# Side-chain swaps in a minibinder against a type VI secretion protein

The target is a type VI secretion protein from Pseudomonadota, possibly one domain of it. Its site lies mainly along strands and their adjoining loops, with a helical patch to one side. The binder has 71 residues and approaches with two helices.

Target: MRNGYLAGLFCCLALGLGGCSSLGFGPSVKLQAATLDVVSMANDDTPLAVDFVAVKDPELHKLLLGLPAAKWFEQREQLQRDYPEGIKVWGLELVPGQHLETEDVPIRGESAAGLLVYASYAGPGMHRLSLDTRKKVWLRFESKNMRLMEP

Starting binder: SKLERIERILRKLERAIEDYKREIEELKRERRRTRSKRERRRLGREIERLERRLGRAIRTFIAYRLEKLLA

A model of the two together, with the target as the first chain:
């Protein structure tokens, strides 16, 4: 059985992808689909701004992991000016009671060390989640915070 | 029903759009009365943020209007 060329091909791809960030192949947004459920009366029955944020630079990703949503929405424009190719945003306006299923993910494939989501809840809390390299997400926007749901 | 849900969402979006427009105009009036450069810049940033939310709300409203028409 001659499978040596397949094993060699997989080894080269694995080594090349894992070891050579300088080649421009680095990690990317894998998200292809989202289910977004907004409960009735969420955020005191007011709309939510929801930003999915693809972060190219690992150090910027670390910074944003420490940033509450209130600060993200306040500083977003400045951060995008300071990192013009380092941040890509997919923003939505959601209202209480809304259910959205979509495969139109504009940031799909963007270069990213991380993918975050921020929600503009008025109350206290971080209101930020890390979405990893998921291909599909189900987010429920509850009364005072958002949750990543399991299937 | 699906149409009832779409209509409720459209009403909420329409209210949000009206509220954002009103708030933006209030902030623009405040900025015109303000002499401090720092404060005018702060108000300008807040206006830009609300204008972004308004644009998103309008796009979402149009999308739901089209969904209702095609239902």
């Amino acid at each position: 059985m001659r499978n040596g060329y397949l094993a060699g091909l997989f080894c080269c791809l694995a080594l090349g992808l894992g070891g050579c960030s300088s080649l421009g192949f680095g990690p990317s947004v894998k998200l292809q689909a989202a289910t977004l459920d907004v409960v009735s009366m969420a955020n005191d029955d007011t709309p939510l701004a929801v930003d999915f944020v693809a972060v190219k630079d690992p150090e910027l990703h670390k910074l944003l992991l420490g940033l509450p949503a209130a600060k993200w929405f306040e500083q977003r424009e400045q951060l995008q000016r300071d990192y013009p190719e380092g941040i890509k945003v997919w923003g939505l306006e959601l209202v209480p009671g809304q259910h959205l299923e979509t495969e139109d993910v504009p940031i799909r494939g963007e270069s990213a060390a991380g993918l975050l989501v921020y929600a503009s809840y008025a109350g206290p809390g971080m209101h930020r989640l890390s979405l990893d390299t998921r291909k599909k997400v189900w987010l429920r926007f509850e009364s005072k915070n958002m949750r990543l749901m399991e299937p | 029903s699906k149409l009832e849900r779409i209509e409720r969402i459209l009403r909420k979006l329409e209210r949000a759009i009206e509220d954002y427009k009103r708030e933006i105009e209030e902030l623009k009036r405040e900025r015109r009365r303000t002499r401090s450069k720092r404060e005018r810049r702060r108000l300008g940033r807040e206006i830009e943020r609300l204008e972004r939310r308004l644009g998103r709300a309008i796009r979402t409203f149009i999308a739901y209007r089209l969904e209702k028409l095609l239902a």

All structures and binding outcomes here are computational estimates, and none has been measured. Each design is compared with the parent sequence, the best so far, which is replaced only when a design improves on it.

## 1. K12H

Q: What does K12H, in the binder's first helix, do?

A: Predicted affinity is about unchanged, and the parent stays. K12 forms a salt bridge with target D45 and rests on target V95 and P96. Histidine keeps that packing and hydrogen-bonds to D45, suggesting that a neutral donor can stand in for the charge.

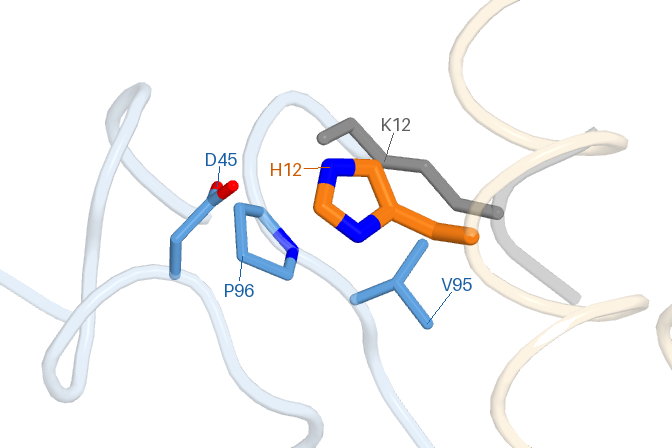
K12H beside target D45, V95 and P96, with the old side chain gray, the new one orange and target residues blue. Here and below, any dashes link polar atoms that lie close in one sampled model; some don't hold up in repeat predictions, and the text doesn't count them.

## 2. K12E

Q: How does K12E fare?

A: It comes out far behind in the prediction and is dropped. Glutamate loses target D45 and P96, keeping only V95. An acid facing the acidic D45 is probably repelled, and a new hydrogen bond from binder Y64 to the target H99 backbone does not compensate.

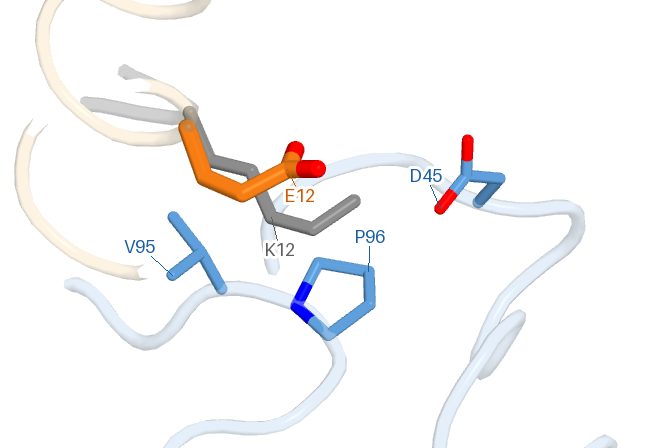
K12E with target D45, V95 and P96.

## 3. I9L+K12Y

Q: What follows from I9L+K12Y, both in the first helix?

A: Predicted affinity is much lower, so neither swap is kept. Binder I9 touches target V95 and Q98, whereas leucine reaches only Q98. Tyrosine lies against target D45, V95 and P96 but makes no polar bond to D45. Either loss could be responsible.

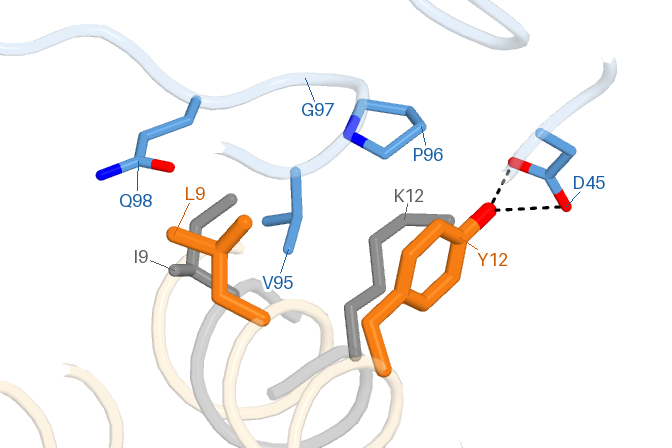
I9L+K12Y with target D45 and V95 through Q98.

## 4. Y20I

Q: Further along the first helix, what is the effect of Y20I?

A: The swap is predicted to be very damaging and is discarded. Y20 packs against target E93 and hydrogen-bonds to it. Isoleucine is shorter and has no hydroxyl, which plausibly removes an anchor. The variant has no reliable modelled pose, so its contacts are unknown.

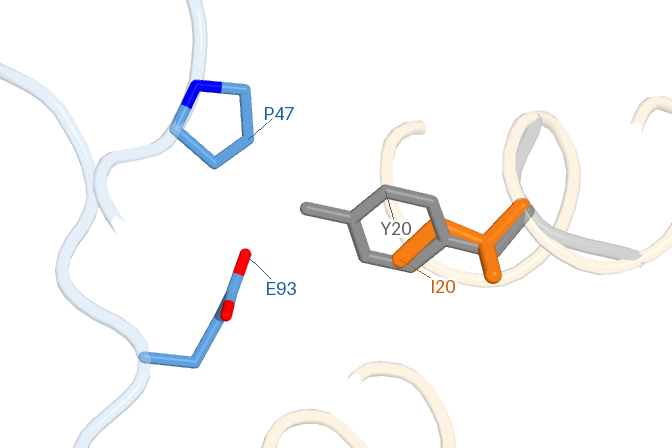
Y20I laid onto the parent's pose, with target P47 and E93.

## 5. R56W

Q: What does R56W do in the binder's second helix?

A: It falls far behind in the prediction and is set aside. R56 pairs with target D51 and lies over target G91 and L92, near the like-charged target R76. The tryptophan variant cannot be placed with confidence; its large, rigid ring may not fit against the strand.

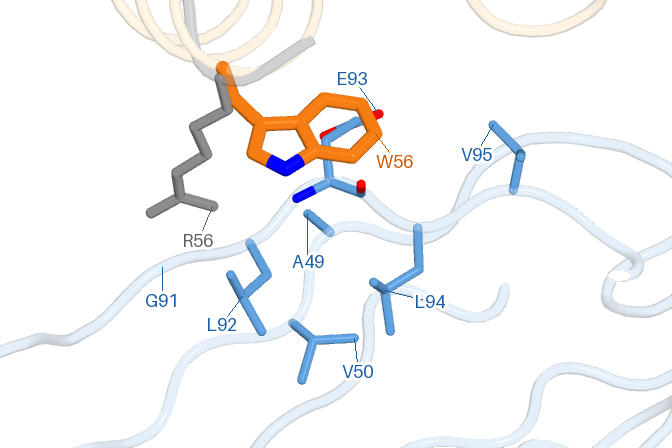
R56W laid onto the parent's pose, with target A49, V50 and G91 through V95.

## 6. R53Y

Q: One helical turn earlier, how does R53Y compare?

A: Predicted affinity drops sharply, and the parent stands. R53 makes a salt bridge with target E93, hydrogen-bonds to the target P47 backbone, and packs against target A49 and E93. Tyrosine lacks the charge and multiple donors that probably hold this junction together, though no trustworthy pose emerges to check that.

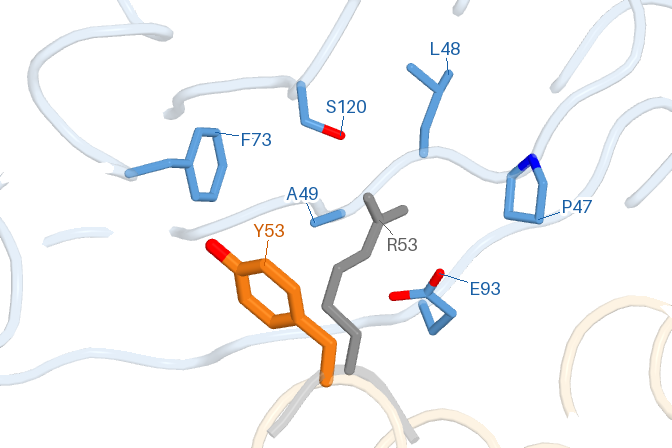
R53Y laid onto the parent's pose, with target residues including P47, A49 and E93.

## 7. L13Y

Q: Back in the first helix, what comes of L13Y?

A: It comes out ahead in the prediction and becomes the parent sequence. Leucine touches only target V95. Tyrosine spreads across target E93, V95 and Q98, hydrogen-bonding to the E93 backbone and to Q98. A ring with a polar tip seems well suited to a strand offering both packing surface and hydrogen-bond partners.

The neighbours adjust too. Binder I9 reaches target G97, A57 meets target E93, and T60 bonds to the E93 backbone. Meanwhile the binder loses K12's packing on P96, R53's packing on E93 and Y64's hydrogen bond to Q98.

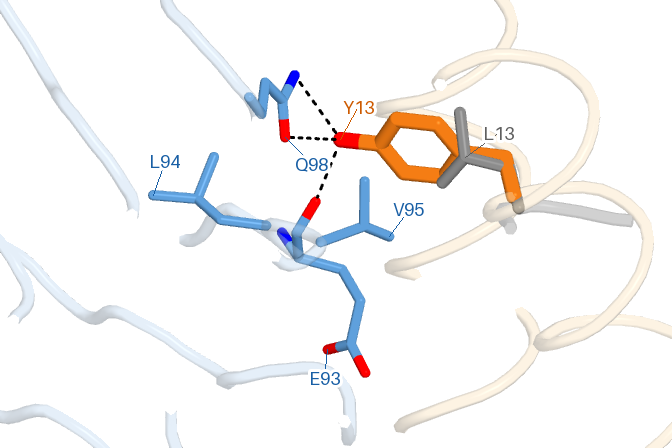
L13Y with target E93, L94, V95 and Q98.

## 8. E67Q+A71Q

Q: What happens with E67Q+A71Q, near the binder's C-terminus?

A: Predicted affinity is higher, and both swaps carry forward. Binder E67, in the second helix, only grazes target L100 and E101, while Q67 hydrogen-bonds to the E101 backbone. The amide supplies a donor and removes a negative charge near an acidic residue. Binder position 71 has no lasting target contact before or after. The contacts point to Q67, but neither swap is tested alone.

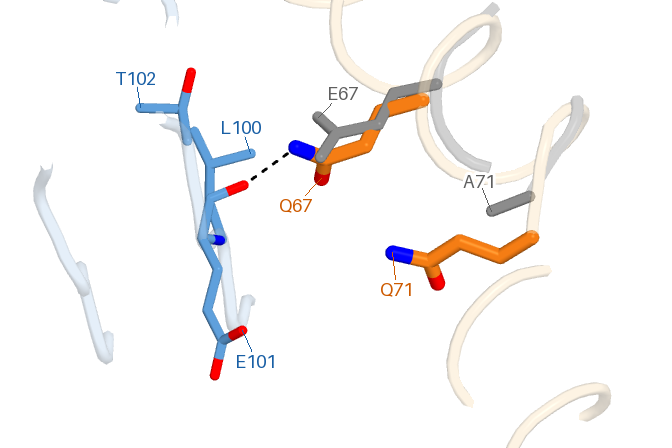
E67Q+A71Q with target L100, E101 and T102.

## 9. Q67R

Q: How does the design respond to Q67R?

A: The swap is predicted to be severely damaging, so Q67 stays. The backbone bond to target E101 disappears and the binder takes a different pose, with arginine just brushing target V95, P96 and G97. A compact neutral amide may suit this position better than either charge, although the contacts do not explain the shift.

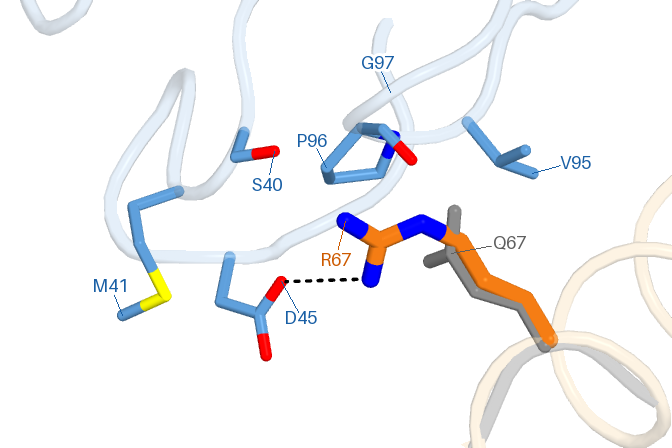
Q67R with the old binder laid onto the new pose, near target residues including V95, P96 and G97.

## 10. R56V

Q: What does R56V do in the second helix?

A: It is predicted to be advantageous and joins the parent sequence. Valine keeps the packing on target G91, L92 and E93. It gives up arginine's salt bridge to target D51, backbone bond to L92 and contact with A49, and ends that residue's closeness to the positive target R76, although binder R52 now lies against R76. Taken with R56W, this suggests that a small nonpolar side chain fits here better than a bulky one.

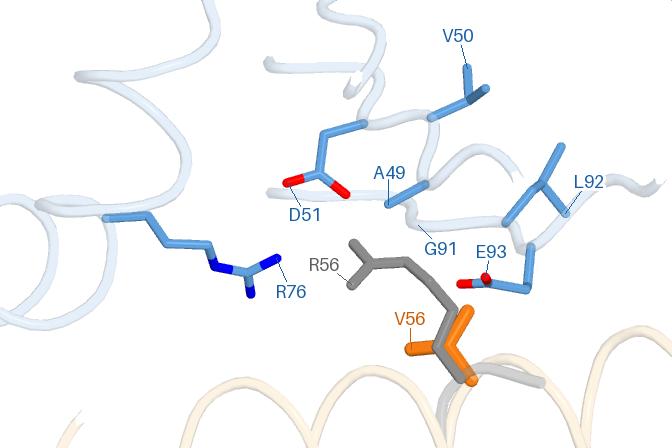
R56V with target residues including D51, R76, G91, L92 and E93.

## 11. R52K

Q: What about R52K, also in the second helix?

A: The prediction hardly moves, and R52 is retained. Arginine forms a salt bridge with target E77 but also presses against the like-charged target R76. Lysine simply rests on E77. Losing an attraction and a repulsion together may cancel out.

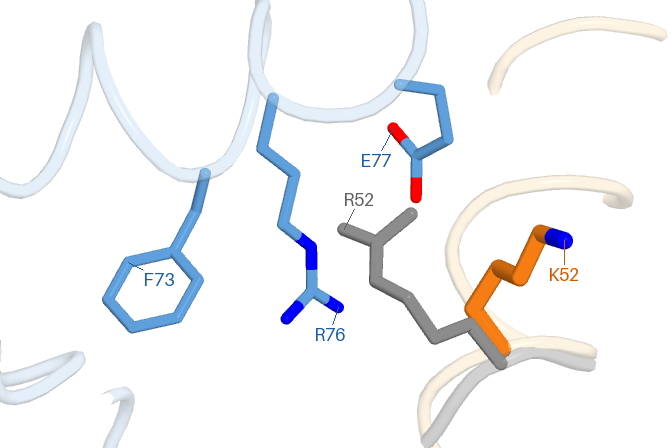
R52K with target F73, R76 and E77.

## 12. R5E

Q: Near the start of the first helix, what does R5E change?

A: It is predicted to be tolerated, without gain, so the parent stays. R5 hydrogen-bonds to the target G97 backbone, while glutamate only skims G97. That bond apparently contributes little, since even a charge reversal is accepted.

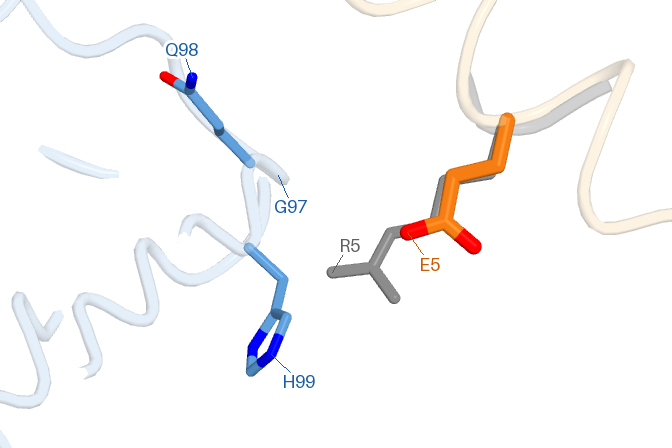
R5E with target G97, Q98 and H99.

## 13. I9V

Q: How does I9V compare with the parent?

A: Predicted affinity is similar, and I9 remains. Valine loses target G97 but keeps target V95 and Q98, while binder K12 trades its backbone bond to target P96 for packing. Both isoleucine and valine are beta-branched and reach V95, which leucine misses in design 3, so that shape may matter more than length.

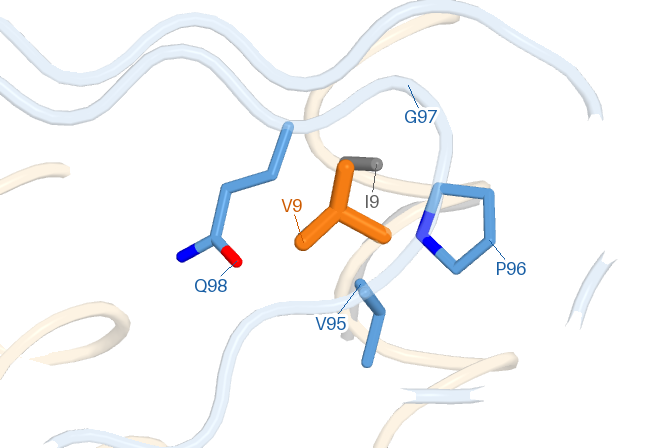
I9V with target V95, P96, G97 and Q98.

## 14. R53Y

Q: What does R53Y do in the present parent sequence?

A: It again comes out far behind in the prediction and is rejected. R53 still links target E93 and the P47 backbone while resting on A49, and the tyrosine variant again has no dependable pose. The swaps gathered elsewhere do not appear to make this arginine dispensable.

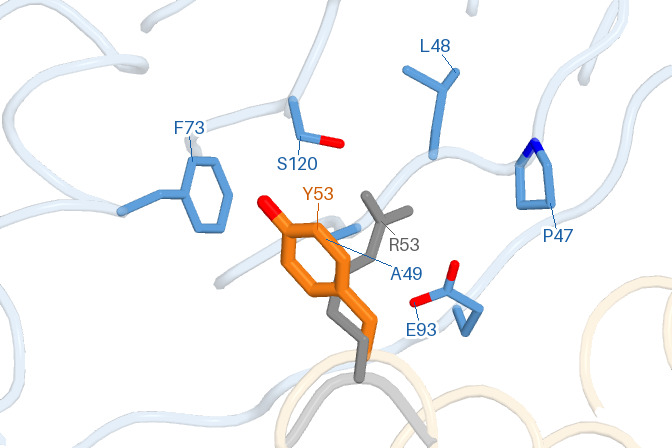
R53Y laid onto the parent's pose, with target residues including P47, A49 and E93.

## 15. R5Q+Y13L

Q: What is the result of R5Q+Y13L in the first helix?

A: Predicted affinity is far lower, and the pair is dropped. Binder Q5 makes no stable contact, and L13 touches only target V95, losing tyrosine's bonds to E93 and Q98. Binder I9, T60 and Q67 also lose their respective links to the target's G97, E93 backbone and E101 backbone, though Y64 regains its bond to Q98. Designs 7 and 12 make Y13L the likelier cause, but this pair does not isolate it.

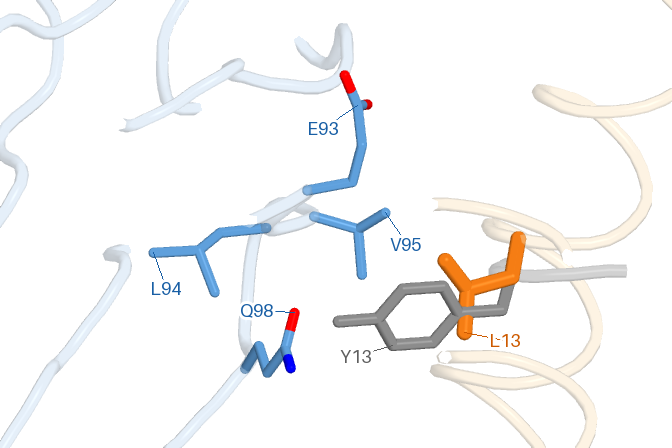
Y13L with target E93, L94, V95 and Q98.

## 16. R5M

Q: How does R5M fare?

A: It finishes level with the parent in the prediction and is not adopted. Methionine gives up the target G97 backbone bond and finds no steady partner. Like R5E, it suggests that this peripheral position carries little of the interface.

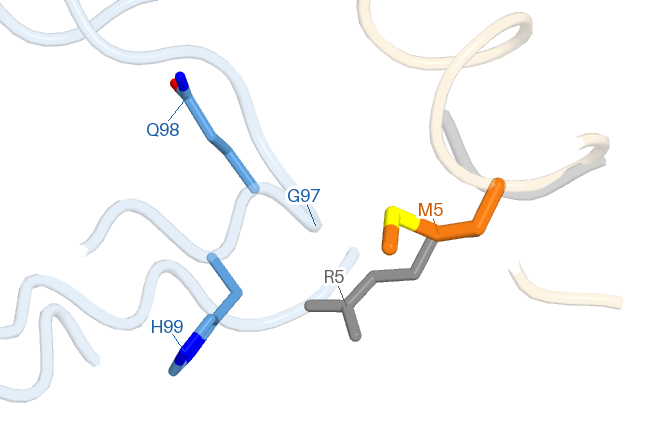
R5M with target G97, Q98 and H99.

## 17. R49Q

Q: What is the effect of R49Q in the second helix?

A: The swap is predicted to be neutral, leaving the parent in place. Arginine and glutamine both make only glancing contact with target F73 and E74, so there is probably little to gain or lose.

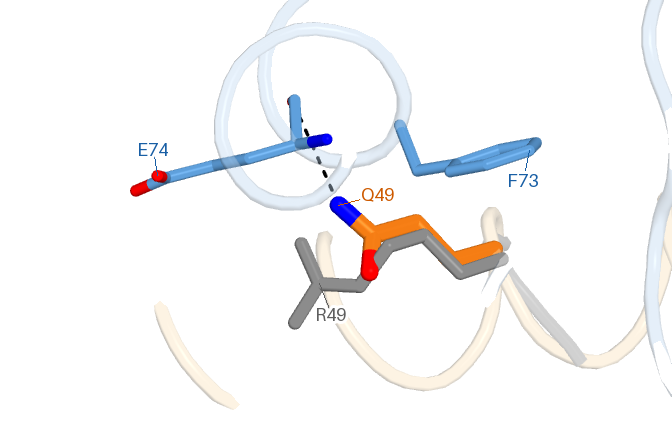
R49Q with target F73 and E74.

## 18. Y64N

Q: Later in the second helix, what does Y64N do?

A: It lands far behind in the prediction, so Y64 stays. Tyrosine packs against target Q98, whereas the shorter asparagine scarcely reaches Q98 and L100. Y64 has no hydrogen bond to the target in this parent, so its value probably lies in the ring's reach and surface.

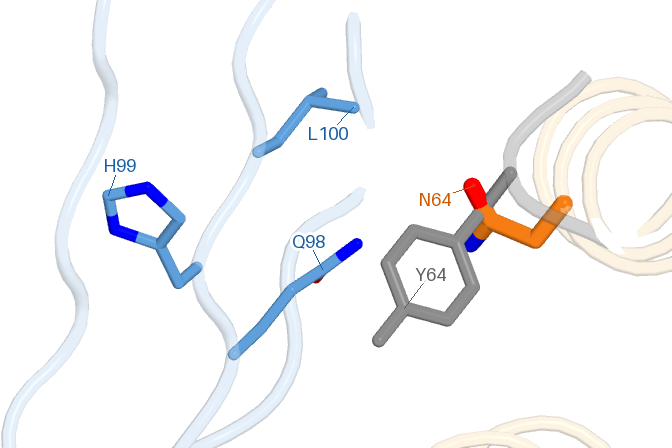
Y64N with target Q98, H99 and L100.

## The resulting binder

The best design is design 10, which carries L13Y+R56V+E67Q+A71Q. It comes out far ahead of the starting binder in the prediction, with a confidently modelled interface.

Final binder: SKLERIERILRKYERAIEDYKREIEELKRERRRTRSKRERRRLGREIERLERRLGVAIRTFIAYRLQKLLQ

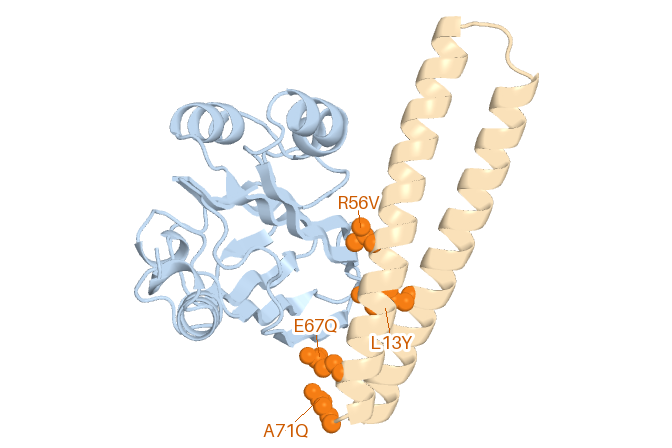
The whole final complex, with the target pale blue, the binder pale orange and the side chains that differ from the start as orange spheres.

## What this target wants

The predictions favor a binder that covers the target from G91 to E101, combining packing with hydrogen bonds to the exposed backbone. Target E93 is the hub: binder R53 pairs with its charge, Y20 hydrogen-bonds to it, Y13 and T60 bond to its backbone, and V56 and A57 rest against it.

On the binder, the predictions favor tyrosines at 13, 20 and 64, arginine at 53, and a small nonpolar residue such as valine at 56. Position 12 suits lysine or histidine facing target D45, and position 9 accepts isoleucine or valine against target V95. Glutamine at 67 reaches the target E101 backbone, though its gain is seen only together with A71Q. Binder positions 5, 49 and 52 tolerate the single swaps tried.

The predictions disfavor an acid at binder position 12, tyrosine at 53, tryptophan at 56, arginine at 67, and shorter replacements for the interface tyrosines.